The starting design was an 81-residue helical minibinder set against ribosome-binding factor A from Pseudomonadota. Nothing here was made or tested in a lab: every structure and every effect on binding is a computed prediction.

Target: MSHPRDFKIAKQLKNCISEFFLIHADAPSVVIDEVIMTDRKNAQILYRLSHDMVETESSISDTHHKIEGSLAQARKFIAQELNLKAIPRLNFSILIDNDQ

Starting design: MNYNKPIDEIIKAMKKSKMSKKRVRRIKKALKKKAGNKKALRKALHGLKRLVQQMMDDDDNPEDYEELIEALEEFIDELEQ

Predicted complex (target, then binder):
Amino acid sequence: MSHPRDFKIAKQLKNCISEFFLIHADAPSVVIDEVIMTDRKNAQILYRLSHDMVETESSISDTHHKIEGSLAQARKFIAQELNLKAIPRLNFSILIDNDQ
Amino acid sequence: MNYNKPIDEIIKAMKKSKMSKKRVRRIKKALKKKAGNKKALRKALHGLKRLVQQMMDDDDNPEDYEELIEALEEFIDELEQ
Repeated sequence: MSHPRDFKIAKQLKNCISEFFLIHADAPSVVIDEVIMTDRKNAQILYRLSHDMVETESSISDTHHKIEGSLAQARKFIAQELNLKAIPRLNFSILIDNDQ
Repeated sequence: MNYNKPIDEIIKAMKKSKMSKKRVRRIKKALKKKAGNKKALRKALHGLKRLVQQMMDDDDNPEDYEELIEALEEFIDELEQ
């Protein structure tokens, strides 16, 4: 069951995470596609590799490791930017573009 | 080559938009660190363009970001020549 507050938080997270990956020195080359609050403590982050990256097992794995390595810093940035007492768990899932 | 001048034009456009002063300051710092690295700057500008488009999609008055989008597109085109 989705609440209006969940949509507002999801939009705020999408912009915040997109900014973090823009400004973070070791950030992966990703595009944040969608953020969905699966419950009050969990956010699903759907992402794609940037257009300039070739989608290979290696580039996908490297991107995943870069995201995992940045999670602590990302959570600190989100906490500061959104003034939240508790940051939801960030669950990143890659989207593969089959049609384009 | 150093891209400080065209980065300054992007910062001016960001300041004219609805973007918060805090966000402008963080993005300025990130872009300035990349002023001597064409590839890194190009990636950052594409990322910034996408972020601005997301903010436009969420805003009742997306016109406030149109000048910034045009400036970004012009700079990206310049870098990709």

The binder met the target with its second and third helices. On helix 2, R23 and R26 formed salt bridges with target E19, and R26 also reached target E81 and F77. Binder I27, A30 and L48 covered the greasy patch at target L22 and I23. Along helix 3, R50 rested on target V31, L51 on target N15 and E19, and Q54 and D58 hydrogen-bonded to target N15, with Q54 also bonding to target S18. Each design below was built on the best one so far, called the parent, and was compared with it.

The first design combined R23N and K43R, and its predicted affinity decreased sharply. The new R43 formed a salt bridge with target D52, but the short, neutral N23 only grazed target E19. Losing that charge pair probably cost more than the new one repaid.

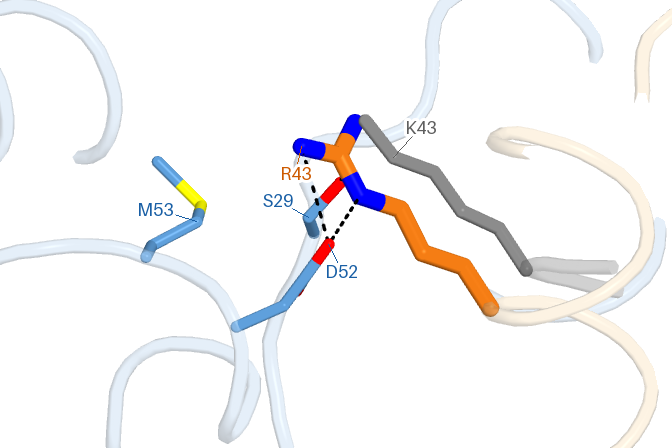
K43R beside target S29, D52 and M53, with the old side chain in gray, the new one in orange and target residues in blue. Only one of the repeated predictions is pictured each time, with dashes for its possible hydrogen bonds; a bond that most other predictions lack is treated as absent in the text.

The modelled effect of I27W, L48V and R50L was strongly detrimental. W27 added a hydrogen bond to target E19 and V48 still reached target L22, but L50 almost left target V31. Farther along, binder Q54 and D58 lost their hydrogen bonds to target S18 and N15, respectively, suggesting that the reshaped surface had disturbed helix 3.

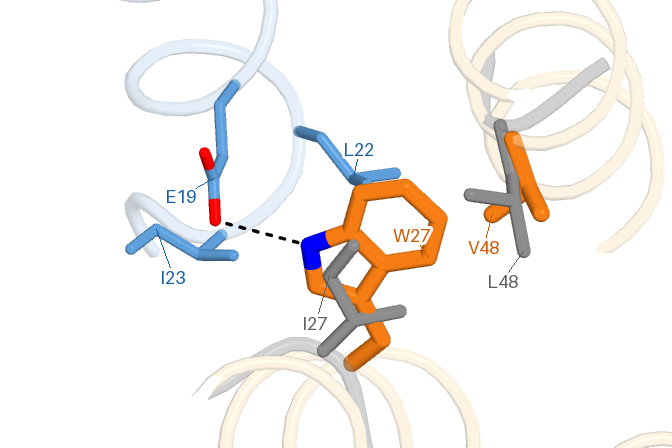
I27W and L48V near target E19, L22 and I23.

With K18S and K43E, the binder was predicted to bind better, and this became the parent. Position 18, in a loop, made no lasting target contact either way. E43 hydrogen-bonded to target S29, while neighboring binder R42 gained a salt bridge with target D52. Those gains may have offset the awkward placement of a glutamate near that aspartate.

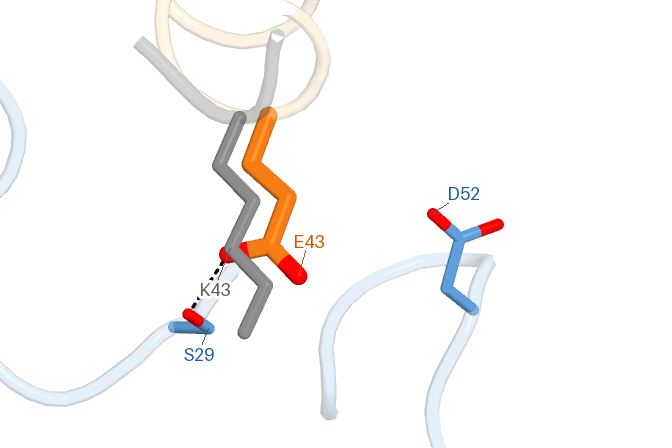
K43E beside target S29 and D52.

Next came R50Q, L51F and D58G: predicted binding down against the parent. Q50 gained a hydrogen bond to the backbone of target I32, and F51 spread onto target S18 and L22. G58 bonded to target K11 through its backbone but gave up the hydrogen bond to target N15. Glycine also tends to loosen helices, which may have contributed.

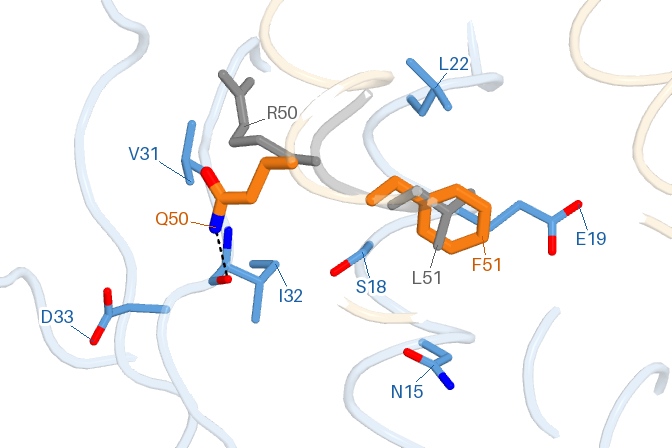
L51F and R50Q near target N15, S18, E19, L22, V31 and I32.

For E43Q, G47K and R50F, computed affinity decreased. Q43 hydrogen-bonded to target D52, K47 reached the backbone of target F21 and P28, and F50 lay against target V31 and I32. Binder R42 lost its salt bridge with target D52, but otherwise the contacts offered little explanation.

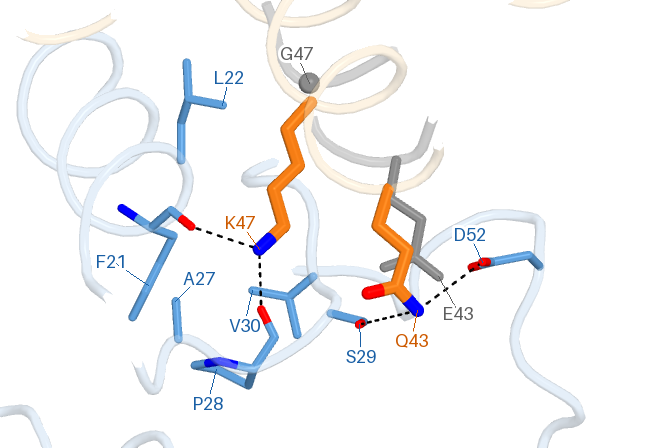
G47K and E43Q near target F21, L22, P28, S29 and D52.

The predicted effect of K22G, E43K and M55L was neutral. Binder position 22 lost only a faint touch on target E81. K43 merely brushed target S29 and D52, and the R42 salt bridge disappeared, while L55 settled against target N15. Gains and losses may have canceled.

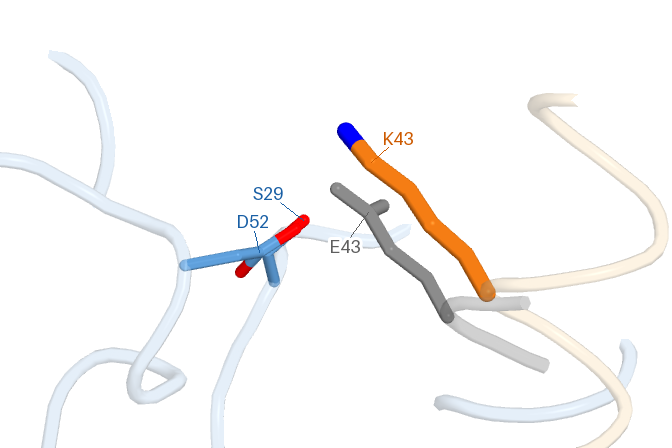
E43K beside target S29 and D52.

A design with A44S and M55A was expected to bind worse. S44, like the alanine before it, hardly reached target L22, and A55 fell short of target N15. Binder L51, Q54 and D58 all lost hold of N15 too, so bulk at position 55 may have helped seat this end of the helix.

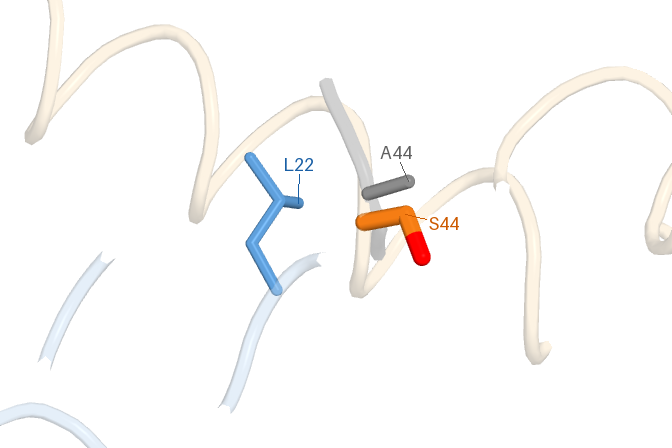
A44S beside target L22.

E74K and E78I, on helix 4, left predicted binding flat. Neither position engaged the target before or after, and the only loss was binder D58's contact with target K11.

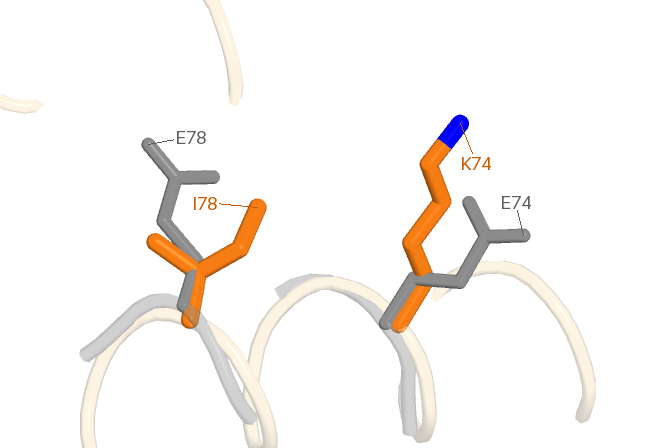
E74K and E78I, with no target residue close enough to draw.

With L41F, A44F and D58S, predicted affinity increased, giving a new parent. F44 covered target L22 and I23, where alanine had offered almost nothing, and burying that hydrophobic patch was a plausible source of the gain. S58 kept the hydrogen bond to target N15, and F41 stayed off the target. Nearby contacts shifted too: binder R23 added a salt bridge with target E81, R26 moved from target I23 to H24, and I27 from target L22 to I23, while R42 released target D52.

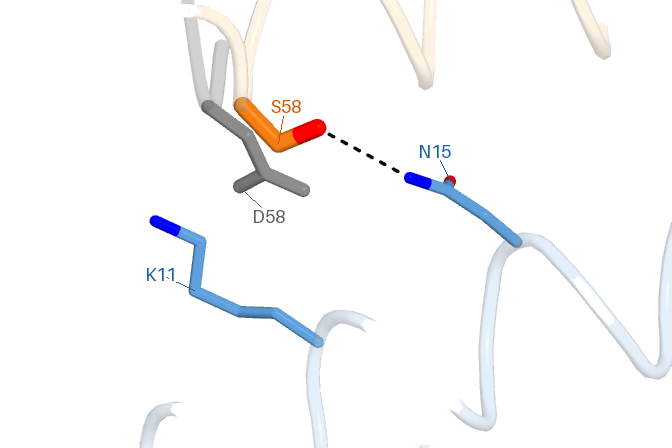
D58S beside target K11 and N15.

The computed effect of R23Q, E43D and L48F was detrimental. Q23 could hydrogen-bond to target E19 but had no charge to replace the salt bridges with E19 and E81. D43 lost contact with target P28 while remaining near the like-charged target D52, and F48 stayed on target L22.

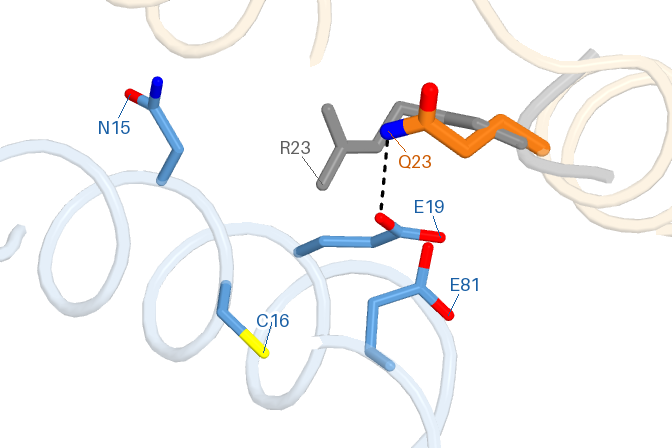
R23Q near target N15, C16, E19 and E81.

The design carrying E43K, M55I and M56G was predicted to bind better and took over as parent. This time K43 lay against target P28, hydrogen-bonded to target S29 and formed a salt bridge with target D52, turning repulsion into attraction. The same lysine had hardly engaged earlier, so its value seemed to depend on its surroundings. I55 made firmer contact with target N15 than methionine had, and G56 made none with the target.

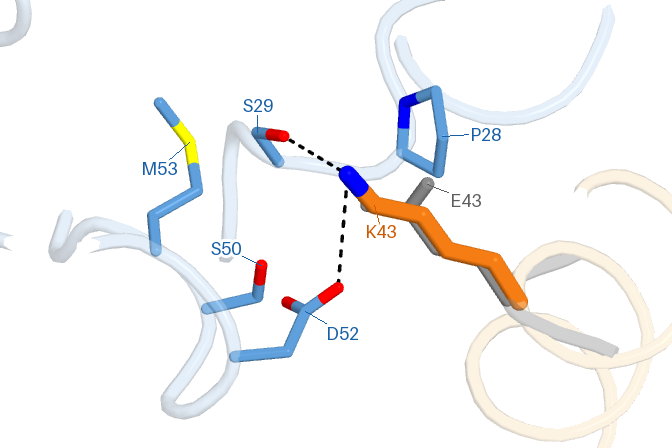
E43K near target P28, S29, S50, D52 and M53.

K34D and L48F sent predicted binding down. Binder K34, on helix 2, had paired with target D26, and an aspartate could not take over that salt bridge. F48 only skimmed target L22 despite its size, and binder K43 slipped off target P28 and S29.

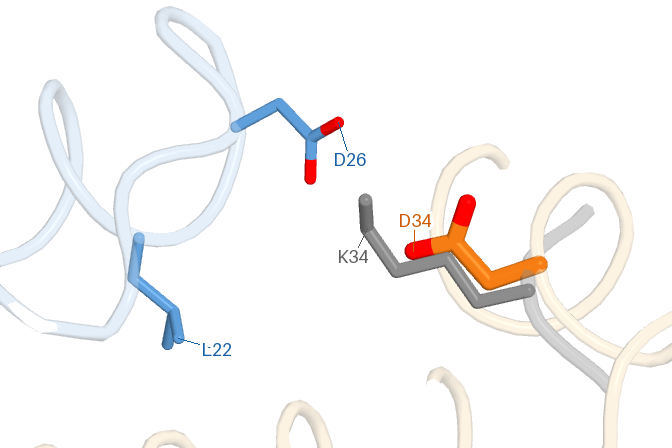
K34D near target L22 and D26.

For K34T, F44M and Q54K, modelled affinity decreased. T34 also gave up target D26, while M44 still covered target L22 and I23. K54 found the backbone of target I32 but dropped glutamine's hydrogen bonds to target N15, S18 and the K14 backbone. An amide can both donate and accept hydrogen bonds, which likely suited this polar site better than lysine's donor-only tip.

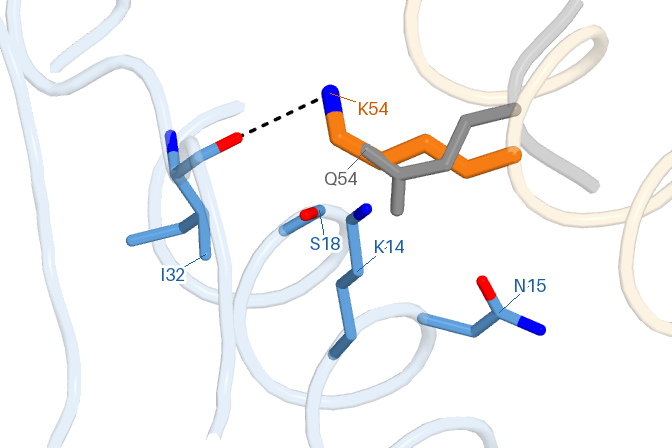
Q54K among target K14, N15, S18 and I32.

The predicted effect of I55L, S58D and L68V was neutral, so the parent stayed. L55 leaned on target N15 as isoleucine had, D58 preserved the hydrogen bond to it, and position 68, on helix 4, was clear of the target.

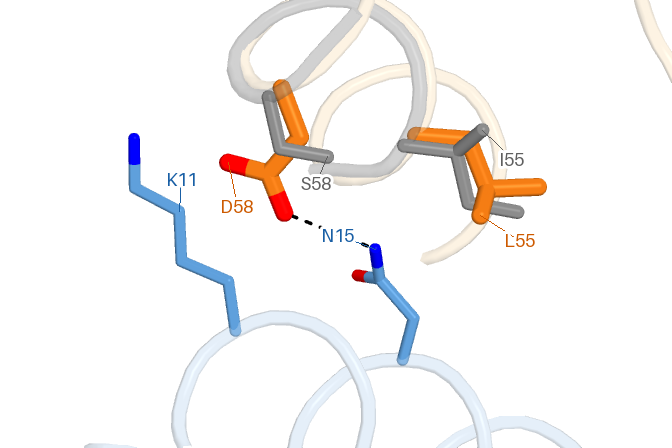
S58D and I55L beside target K11 and N15.

With K34R, K43Q and L48K, the binder was expected to bind far worse. R34 kept its charge but traded the salt bridge with target D26 for a hydrogen bond to the backbone of target I23. Q43 let go of the target altogether, and binder R23 lost target E81. K48 still lay against target L22, where a charge was probably a poor match.

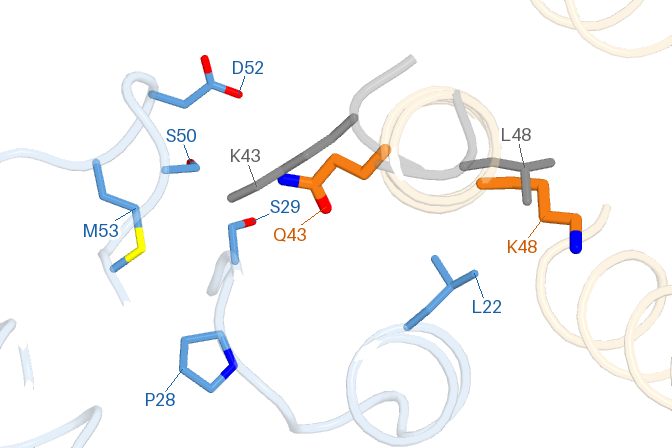
K43Q and L48K near target L22, P28, S29 and D52.

Then came R23H, R50H and Q54M: computed binding down. H23 offered target E19 a hydrogen bond in place of arginine's salt bridges, and H50 remained on target V31. M54 touched target K14 and S18 without glutamine's hydrogen bonds, suggesting that filling the space was not enough.

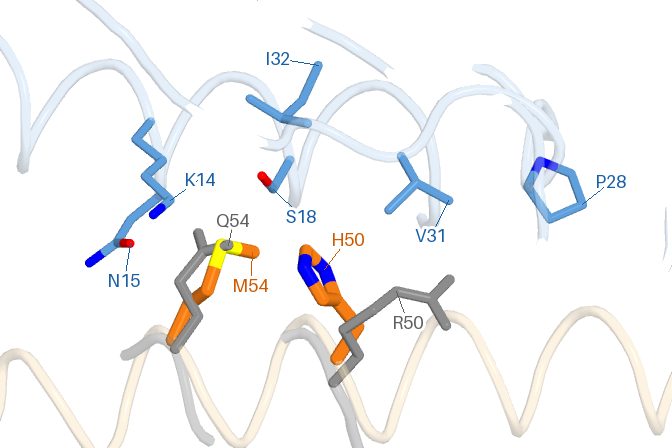
Q54M and R50H near target K14, N15, S18 and V31.

For K34S, R50P and Q54K, predicted affinity decreased steeply. S34 lost target D26, and K54 again swapped glutamine's hydrogen bonds for the backbone of target I32. P50 left target V31, and a proline in mid-helix may have distorted helix 3, since binder K43 also lost target P28, S29 and its salt bridge with D52.

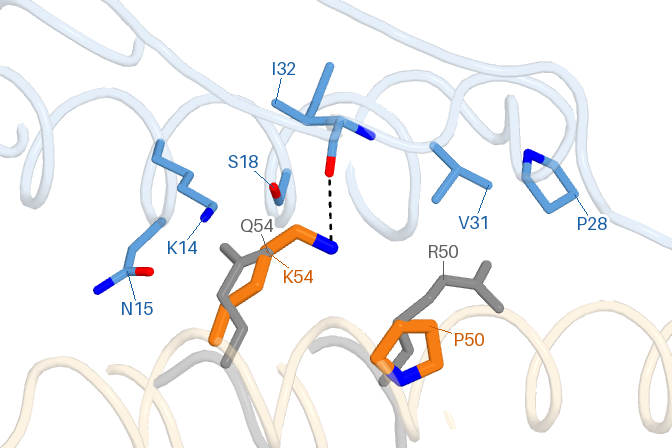
Q54K and R50P near target K14, N15, S18, V31 and I32.

The modelled effect of F44Y, Q54F and S58P was heavily detrimental. Y44 still covered target L22 and I23. However, F54 rested on target K14 and N15 without hydrogen-bonding, and P58 lost target N15, stripping this end of its polar anchors. Binder R23 and K43 also lost their salt bridges with target E81 and D52, respectively.

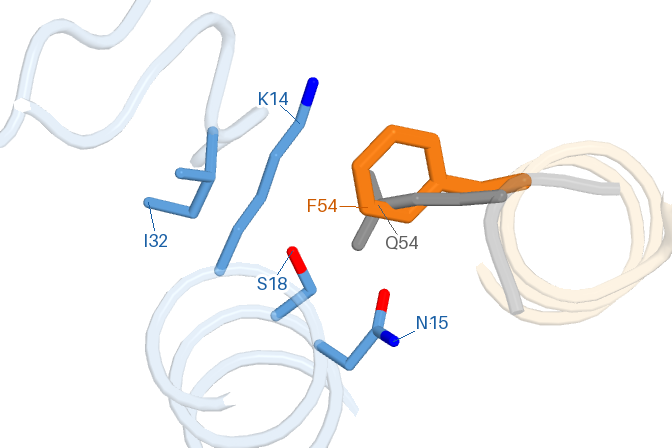
Q54F among target K14, N15, S18 and I32.

With K22S, R23D and F44S, the binder was predicted to bind far worse. It could not be placed reliably on the target, so its new contacts were unknown. K22 had only brushed target E81, so likelier causes were an acid facing target E19 and E81 and the loss of the ring over target L22 and I23.

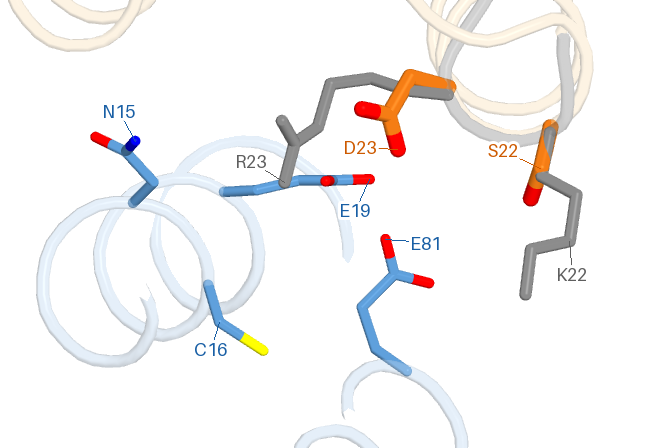
R23D and K22S, laid onto the parent's pose, near target N15, C16, E19 and E81.

The best design overall was the parent produced by E43K, M55I and M56G. It differed from the start by K18S, L41F, A44F, M55I, M56G and D58S, with position 43 back at lysine. It was predicted to bind far better than the start, through a confidently modelled interface.

Final design: MNYNKPIDEIIKAMKKSSMSKKRVRRIKKALKKKAGNKKAFRKFLHGLKRLVQQIGDSDDNPEDYEELIEALEEFIDELEQ

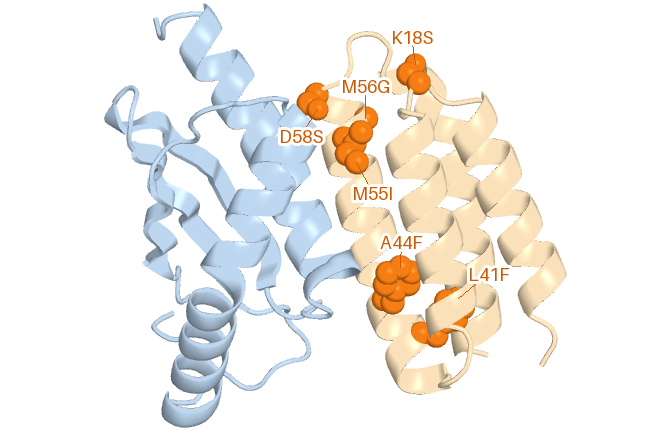
The final complex, with the target in pale blue, the binder in pale orange and side chains that differ from the start as orange spheres.

Because substitutions always came in groups, what this target wants from any one position remains an inference. The predictions favored positive charges facing its acids: binder R23 and R26 at target E19 and E81, K34 at target D26 and, when it could engage, K43 at target D52. They favored hydrophobic cover over target L22 and I23 from binder F44, L48, L51 and I27, with R50 lying against target V31. Around target K14, N15 and S18, they favored glutamine at binder position 54, a branched hydrophobic side chain at 55, and serine or aspartate at 58.

Every design that replaced R23, K34, L48, R50 or Q54, or altered F44 once it was in place, had weaker predicted binding. The predictions also argued against proline in helix 3, charge against the hydrophobic patch, and giving up salt bridges or hydrogen bonds merely to add bulk.